# Designing a minibinder against HpxZ

The target is the oxalurate catabolism protein HpxZ from Burkholderiales.

Target sequence: MSVINRPDVLAEVDAVFDAYEQALVTNDVAVLDKLFFDSPNTLRYGATENLYGYEAIRAFRAARPGKGLARTVTARVVTAYGDSFAVTHIEFRREGDPRIGRQTQTWVKMPEGWRVVSAHVSWMEG

Starting binder: LPPLSPDGREVYARFRRIAERDGRLIARFFAEKAIEMNGREDLRDYFARALEERRRRHGPDDDHR

All structures and outcomes here are computed predictions, untested by experiment.

## Helix 2 and the target's helical face

The first mutant changes binder Ile26 to Ala, Phe29 to Ile and Ala34 to Ser. Phe29 rests on target Ala15, Asp18 and Ala19, while the other two only graze the target. The predicted hold loosens sharply, leaving no reliable bound arrangement. Lost hydrophobic bulk may be responsible, and the starting design remains the baseline.

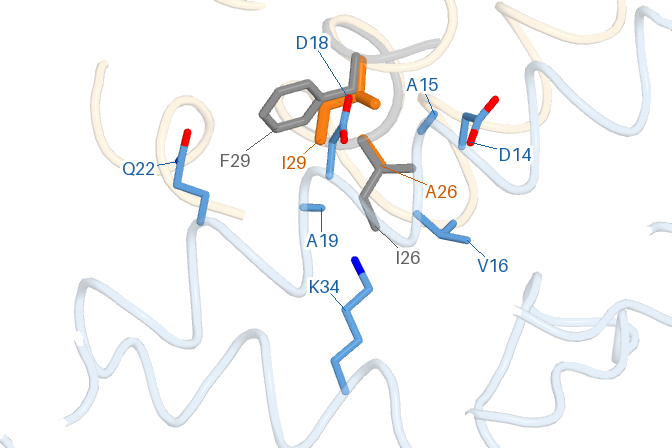
Phe29 to Ile and Ile26 to Ala near target Ala15, Val16 and Ala19, with old side chains gray, new ones orange and target residues blue. These views use one predicted model apiece and draw its polar contacts as dashes; the text counts only contacts that most of the models share.

Next come Gly23 to Asp, Phe29 to His and Asn38 to Arg. Gly23 brushes target Lys34, Phe29 covers the alanine patch, and Asn38 meets target Pro7. The model estimates greatly diminished binding and cannot place the binder. Histidine may be too polar for that patch, though any of the three could contribute.

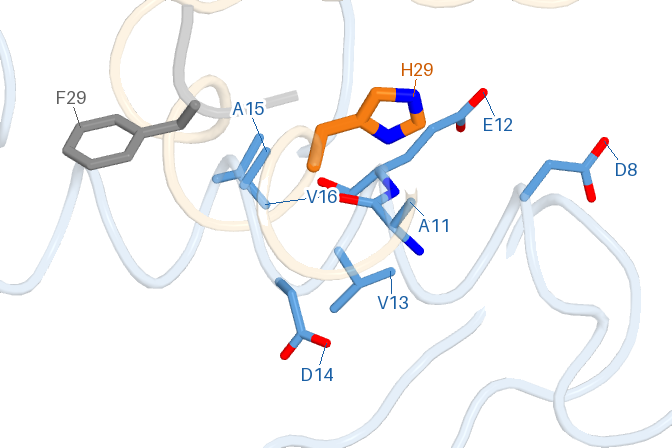
Phe29 to His, with target Ala11, Glu12 and Ala15.

## Helix 1 charges and helix 2 packing

Arg14 to Lys is paired with Ala19 to Leu in the binder's first helix. Arg14 forms salt bridges with target Asp8 and Glu12 near target Arg6, while binder Ala19 has no lasting contact. The pair is predicted to be beneficial and becomes the baseline. Lys14 keeps both bridges and packs against target Glu12, and Leu19 stays off the target. Lysine may fit better, or leucine may stabilize the binder itself.

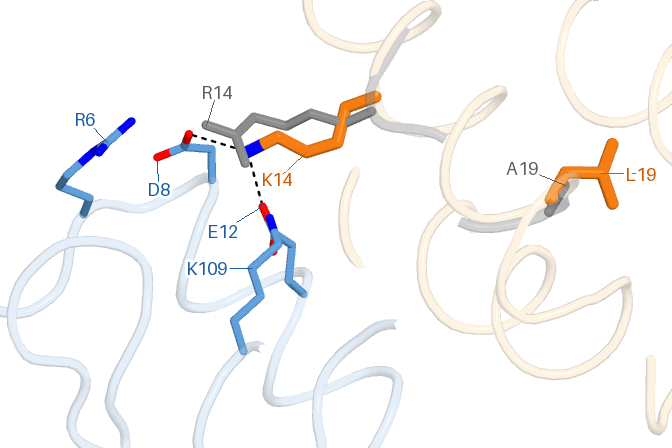
Arg14 to Lys and Ala19 to Leu, with target Arg6, Asp8 and Glu12.

Phe29 to Ala comes with Gly59 to His. The ring here spans target Ala15, Asp18, Ala19 and Gln22, whereas Gly59 lies in a loop without steady contact. The modelled grip becomes far weaker, with no dependable pose. A methyl group probably cannot cover the surface that the ring does.

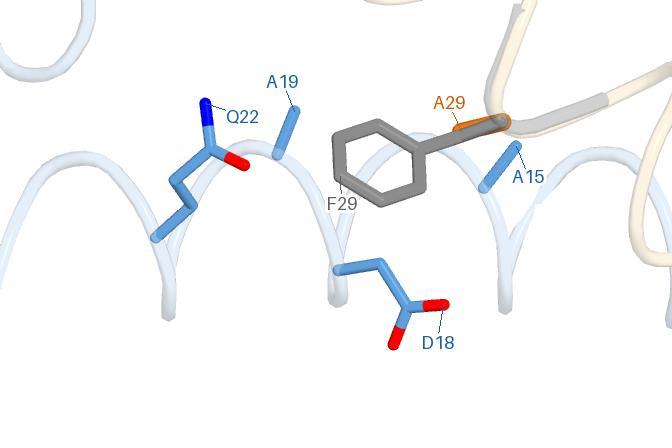
Phe29 to Ala opposite target Ala15, Asp18, Ala19 and Gln22.

Lys14 to Tyr and Met37 to Glu replace the partner of target Asp8 and Glu12 and a side chain lying on target Leu10 and Asp14. Estimated binding drops steeply, and no convincing complex forms. Charge is a plausible cause, since the binder loses a cation and gains an anion opposite acidic residues.

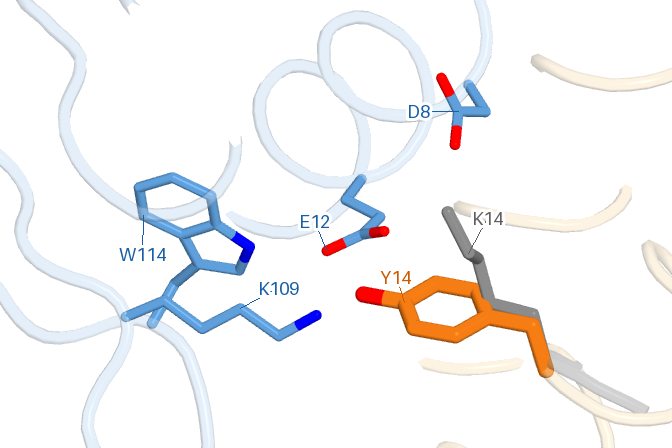
Lys14 to Tyr near target Asp8 and Glu12.

## The two ends of helix 2

The next mutant combines Ala34 to Val, Asn38 to Leu and His64 to Asp. Ala34 has no steady contact, Asn38 hydrogen-bonds to the backbone of target Pro7, and His64 bonds to target Asp28 and touches target Val31. The set is computed to help binding, and all three join the baseline. Leu38 packs against target Pro7, while Val34 and Asp64 make no lasting contact. Both hydrogen bonds go, as does one from binder Arg21 to target Pro111, so nonpolar packing on the proline may outweigh them.

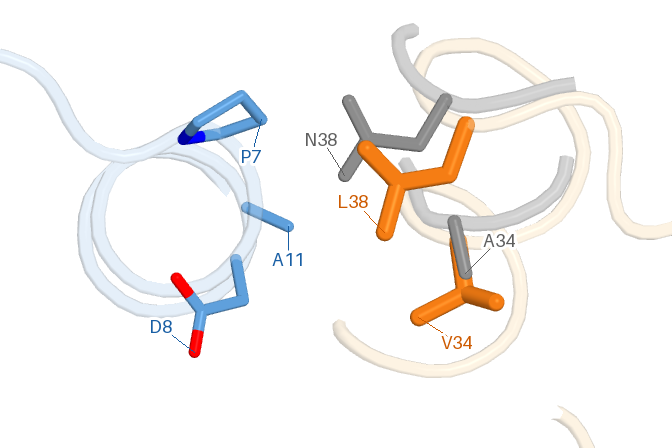
Asn38 to Leu and Ala34 to Val near target Pro7, Asp8 and Ala11.

Ile26 to Arg and Phe29 to Arg alter residues lying on target Val16 and the alanine patch, respectively. The predicted hold slackens greatly, with no settled placement. Burying two charges against small nonpolar side chains is probably costly.

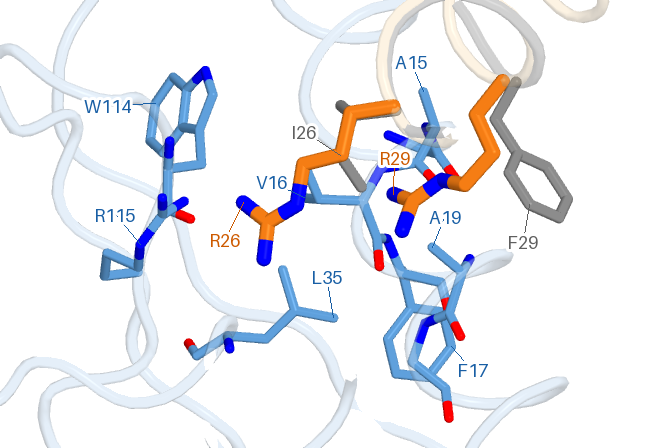
Phe29 to Arg and Ile26 to Arg near target Ala15, Val16 and Ala19.

Arg21 to Ile, Asp22 to Phe and Leu25 to Val flank the turn into helix 2. Arg21 skims target Pro111 and Glu112, Asp22 pairs with target Lys34 and Arg115, and Leu25 touches target Val31. The model estimates much poorer binding and finds no trustworthy pose. Losing the aspartate's salt bridges is a likely factor, though it is not isolated.

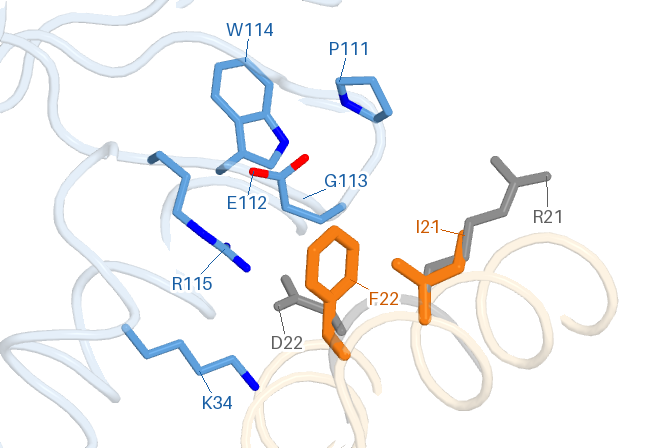
Asp22 to Phe and Arg21 to Ile near target Lys34, Pro111 and Arg115.

## Along the target's acidic helix

Lys14 to Arg is combined with Lys33 to Tyr. Lys14 bridges target Asp8 and Glu12, while Lys33 lies along target Ala11, Asp14 and Ala15 and pairs with target Asp18. The combination is predicted to be very harmful, leaving the binder without a clear position. Tyrosine presumably cannot replace a flexible chain with a charged tip.

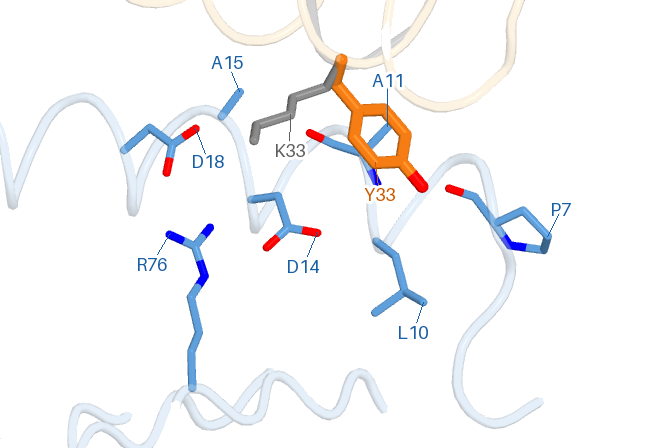
Lys33 to Tyr near target Ala11, Asp14 and Asp18.

Lys14 to Arg and Lys33 to Tyr appear again with Pro6 to Arg, at a binder position lacking steady contact. The modelled hold is again far looser than the baseline's, with no reliable pose. The added charge apparently cannot compensate.

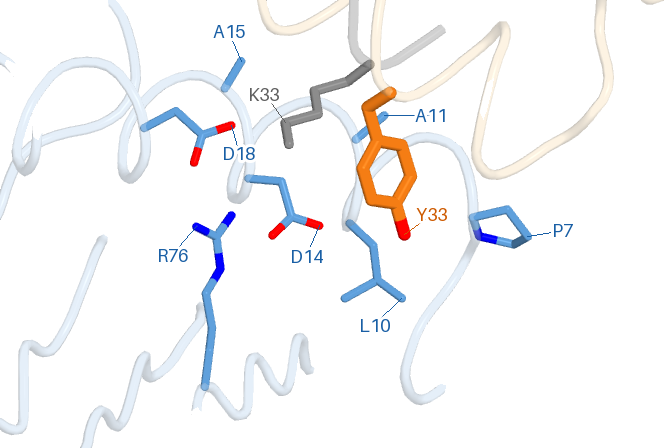
Lys33 to Tyr, with target Asp14, Ala15 and Asp18.

Lys14 to Arg now accompanies Met37 to Arg, replacing the methionine on target Leu10, Ala11 and Asp14. The model estimates diminished binding. Arg14 keeps both salt bridges, and Arg37 gains one to target Asp14 but loses the methionine's packing. An ion pair may be a poor trade for that nonpolar contact, although Arg14 could share the blame.

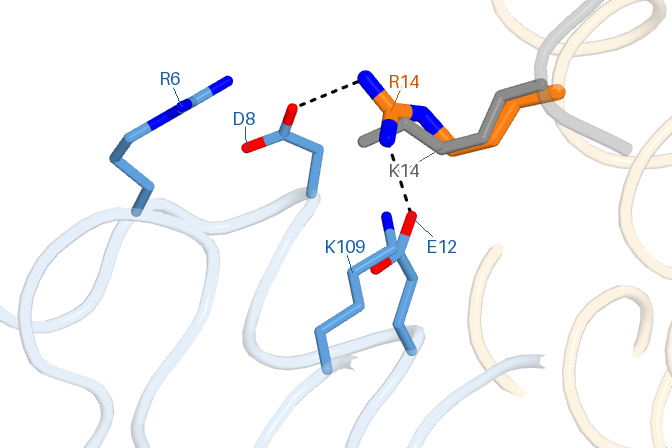
Lys14 to Arg among target Arg6, Asp8, Glu12 and Lys109.

Arg21 to Lys and Phe29 to Asp change a glancing contact with target Pro111 and Glu112 and the ring on the alanine patch. Predicted binding suffers badly, and no credible complex emerges. Aspartate would both uncover the patch and bring negative charge toward target Asp18.

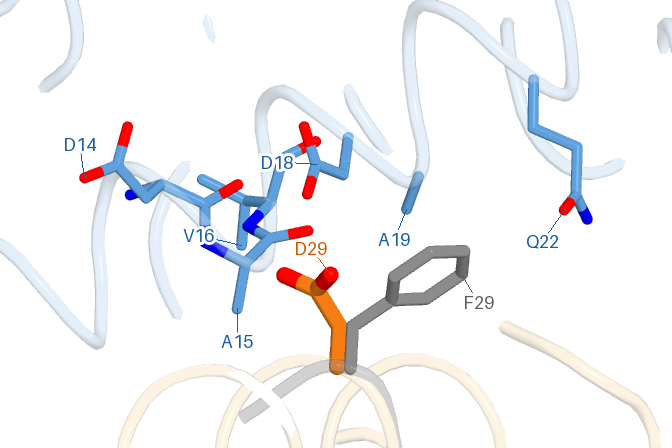
Phe29 to Asp near target Ala15, Asp18 and Ala19.

Phe29 to Val changes the same ring, alongside Asp64 to Trp at a position with no steady partner. The computed grip weakens drastically, and the pose is unresolved. Hydrophobicity alone seems insufficient at position 29, as valine is short and also a poor helix former.

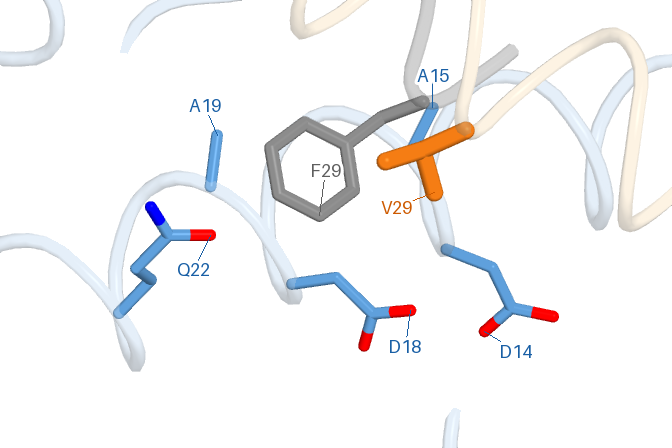
Phe29 to Val near target Ala15, Ala19 and Gln22.

Lys33 to Leu and Met37 to Arg replace the partners of target Asp18 and Leu10, respectively. The model estimates a large loss of binding. Leu33 still lies on target Ala11, Asp14 and Ala15 but has no salt bridge, and Arg37 pairs with target Asp14 close to the like-charged target Arg76. The drop exceeds that of the earlier Arg37 mutant, suggesting that the Lys33 bridge matters.

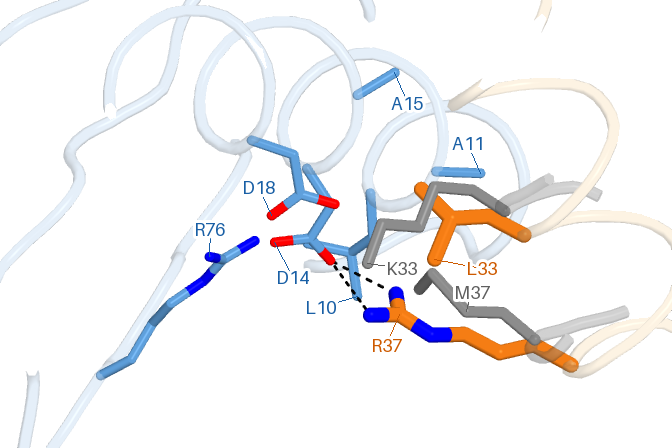
Lys33 to Leu and Met37 to Arg near target Asp14, Asp18 and Arg76.

Lys33 to Leu is then paired with Arg65 to Glu, at a binder terminus that just reaches target Lys34. This is predicted to be severely detrimental, with no well-defined complex. The missing bridge to target Asp18 is again a suspect, though the charge reversal may add to it.

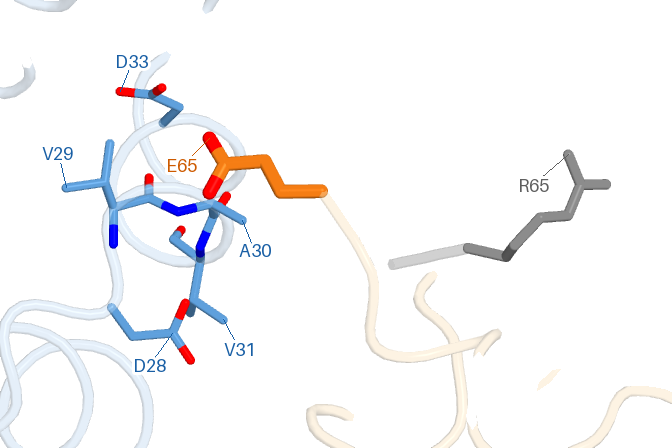
Arg65 to Glu near target Asp28, Ala30 and Asp33.

## The length of helix 2

Phe29 to Trp comes with Val34 to Ala. Phe29 covers target Ala15, Asp18, Ala19 and Gln22, while Val34 has no steady contact. The predicted hold tightens, and both substitutions enter the baseline. Trp29 touches the same residues, and binder Lys14 and Leu38 gain packing on target Asp8. The broader ring may cover the alanines more fully, but its effect is not separated from that of Ala34.

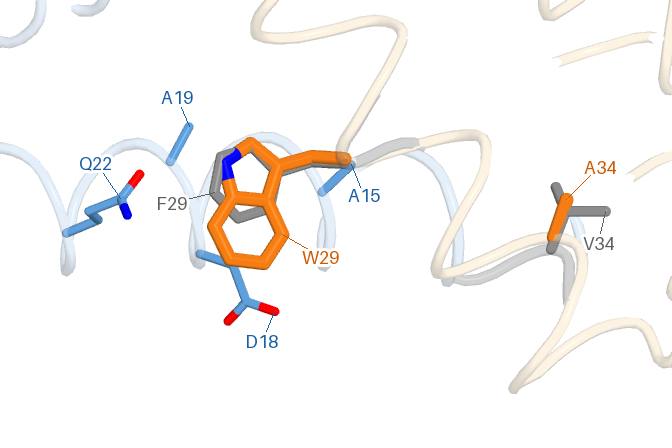
Phe29 to Trp and Val34 to Ala, with target Ala15, Asp18, Ala19 and Gln22.

Trp29 to Phe is tried with Leu38 to Gly, changing the ring on that patch and the leucine on target Pro7, Asp8 and Ala11. Estimated binding falls a long way. Phe29 retains the ring's contacts, but Gly38 makes none that last, and binder Met37 loses its packing too. Glycine may fray this end of the helix.

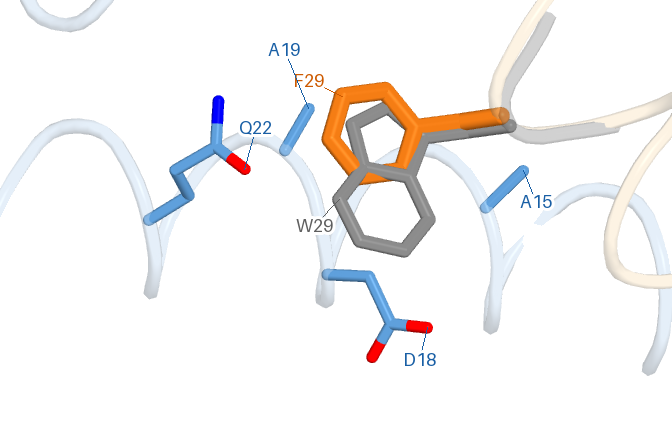
Trp29 to Phe against target Ala15, Asp18, Ala19 and Gln22.

Lys33 to Arg and Met37 to Lys alter the bridge to target Asp18 and the packing on target Leu10, Ala11 and Asp14. The pair is predicted to be harmful. Arg33 preserves the bridge but leaves target Ala15, and Lys37 finds no steady partner. This again suggests that position 37 suits a nonpolar chain.

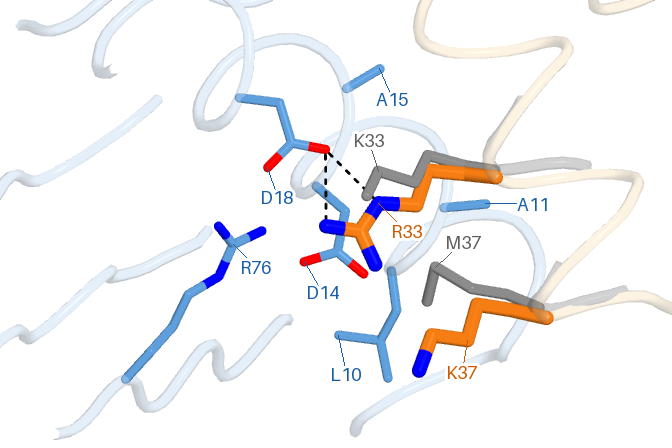
Lys33 to Arg and Met37 to Lys near target Leu10, Asp14 and Asp18.

Phe30 to Ile and Leu38 to Phe change the residues on target Ala11 and Glu12 and around target Pro7, respectively. The modelled hold loosens greatly, and the binder has no reliable placement. Isoleucine may leave a gap, or the new ring may crowd the proline; the contacts cannot settle which.

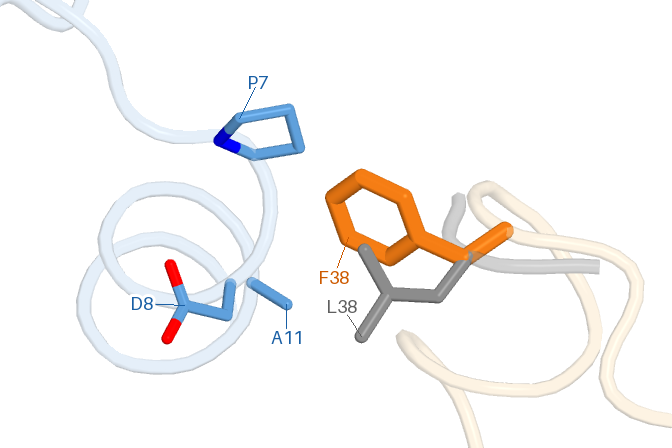
Leu38 to Phe near target Pro7, Asp8 and Ala11.

## What HpxZ wants from a binder

The best design carries Arg14 to Lys, Ala19 to Leu, Phe29 to Trp, Asn38 to Leu and His64 to Asp. It has a confidently modelled interface and is predicted to bind far better than the start.

Final binder: LPPLSPDGREVYAKFRRILERDGRLIARWFAEKAIEMLGREDLRDYFARALEERRRRHGPDDDDR

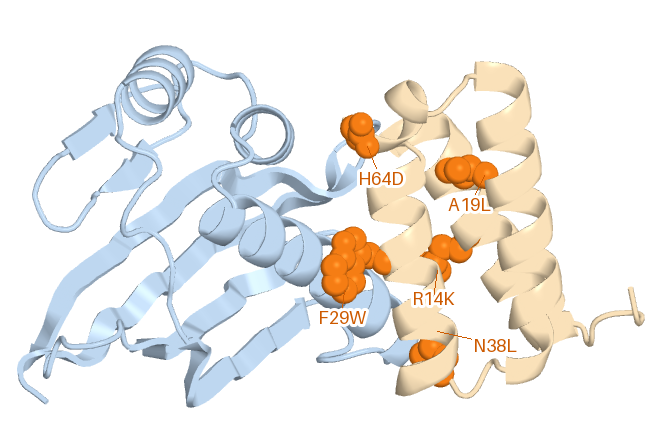
The final complex, with the target pale blue, the binder pale orange and side chains that differ from the start as orange spheres.

The predictions favor a helix with a large aromatic at position 29, tryptophan in the best design, over target Ala15 and Ala19. Binder Phe30, Met37 and Leu38 extend that nonpolar strip across target Ala11, Leu10 and Pro7. Complementary charges border it: binder Lys14 meets target Asp8 and Glu12, binder Lys33 meets target Asp18, and binder Asp22 meets target Lys34 and Arg115.

They disfavor small, aliphatic or polar residues at binder position 29, charge at 37, an uncharged residue at 33 and glycine at 38. Every mutant carries several substitutions, so the preferences that recur, at 29, 33 and 37, are the best supported.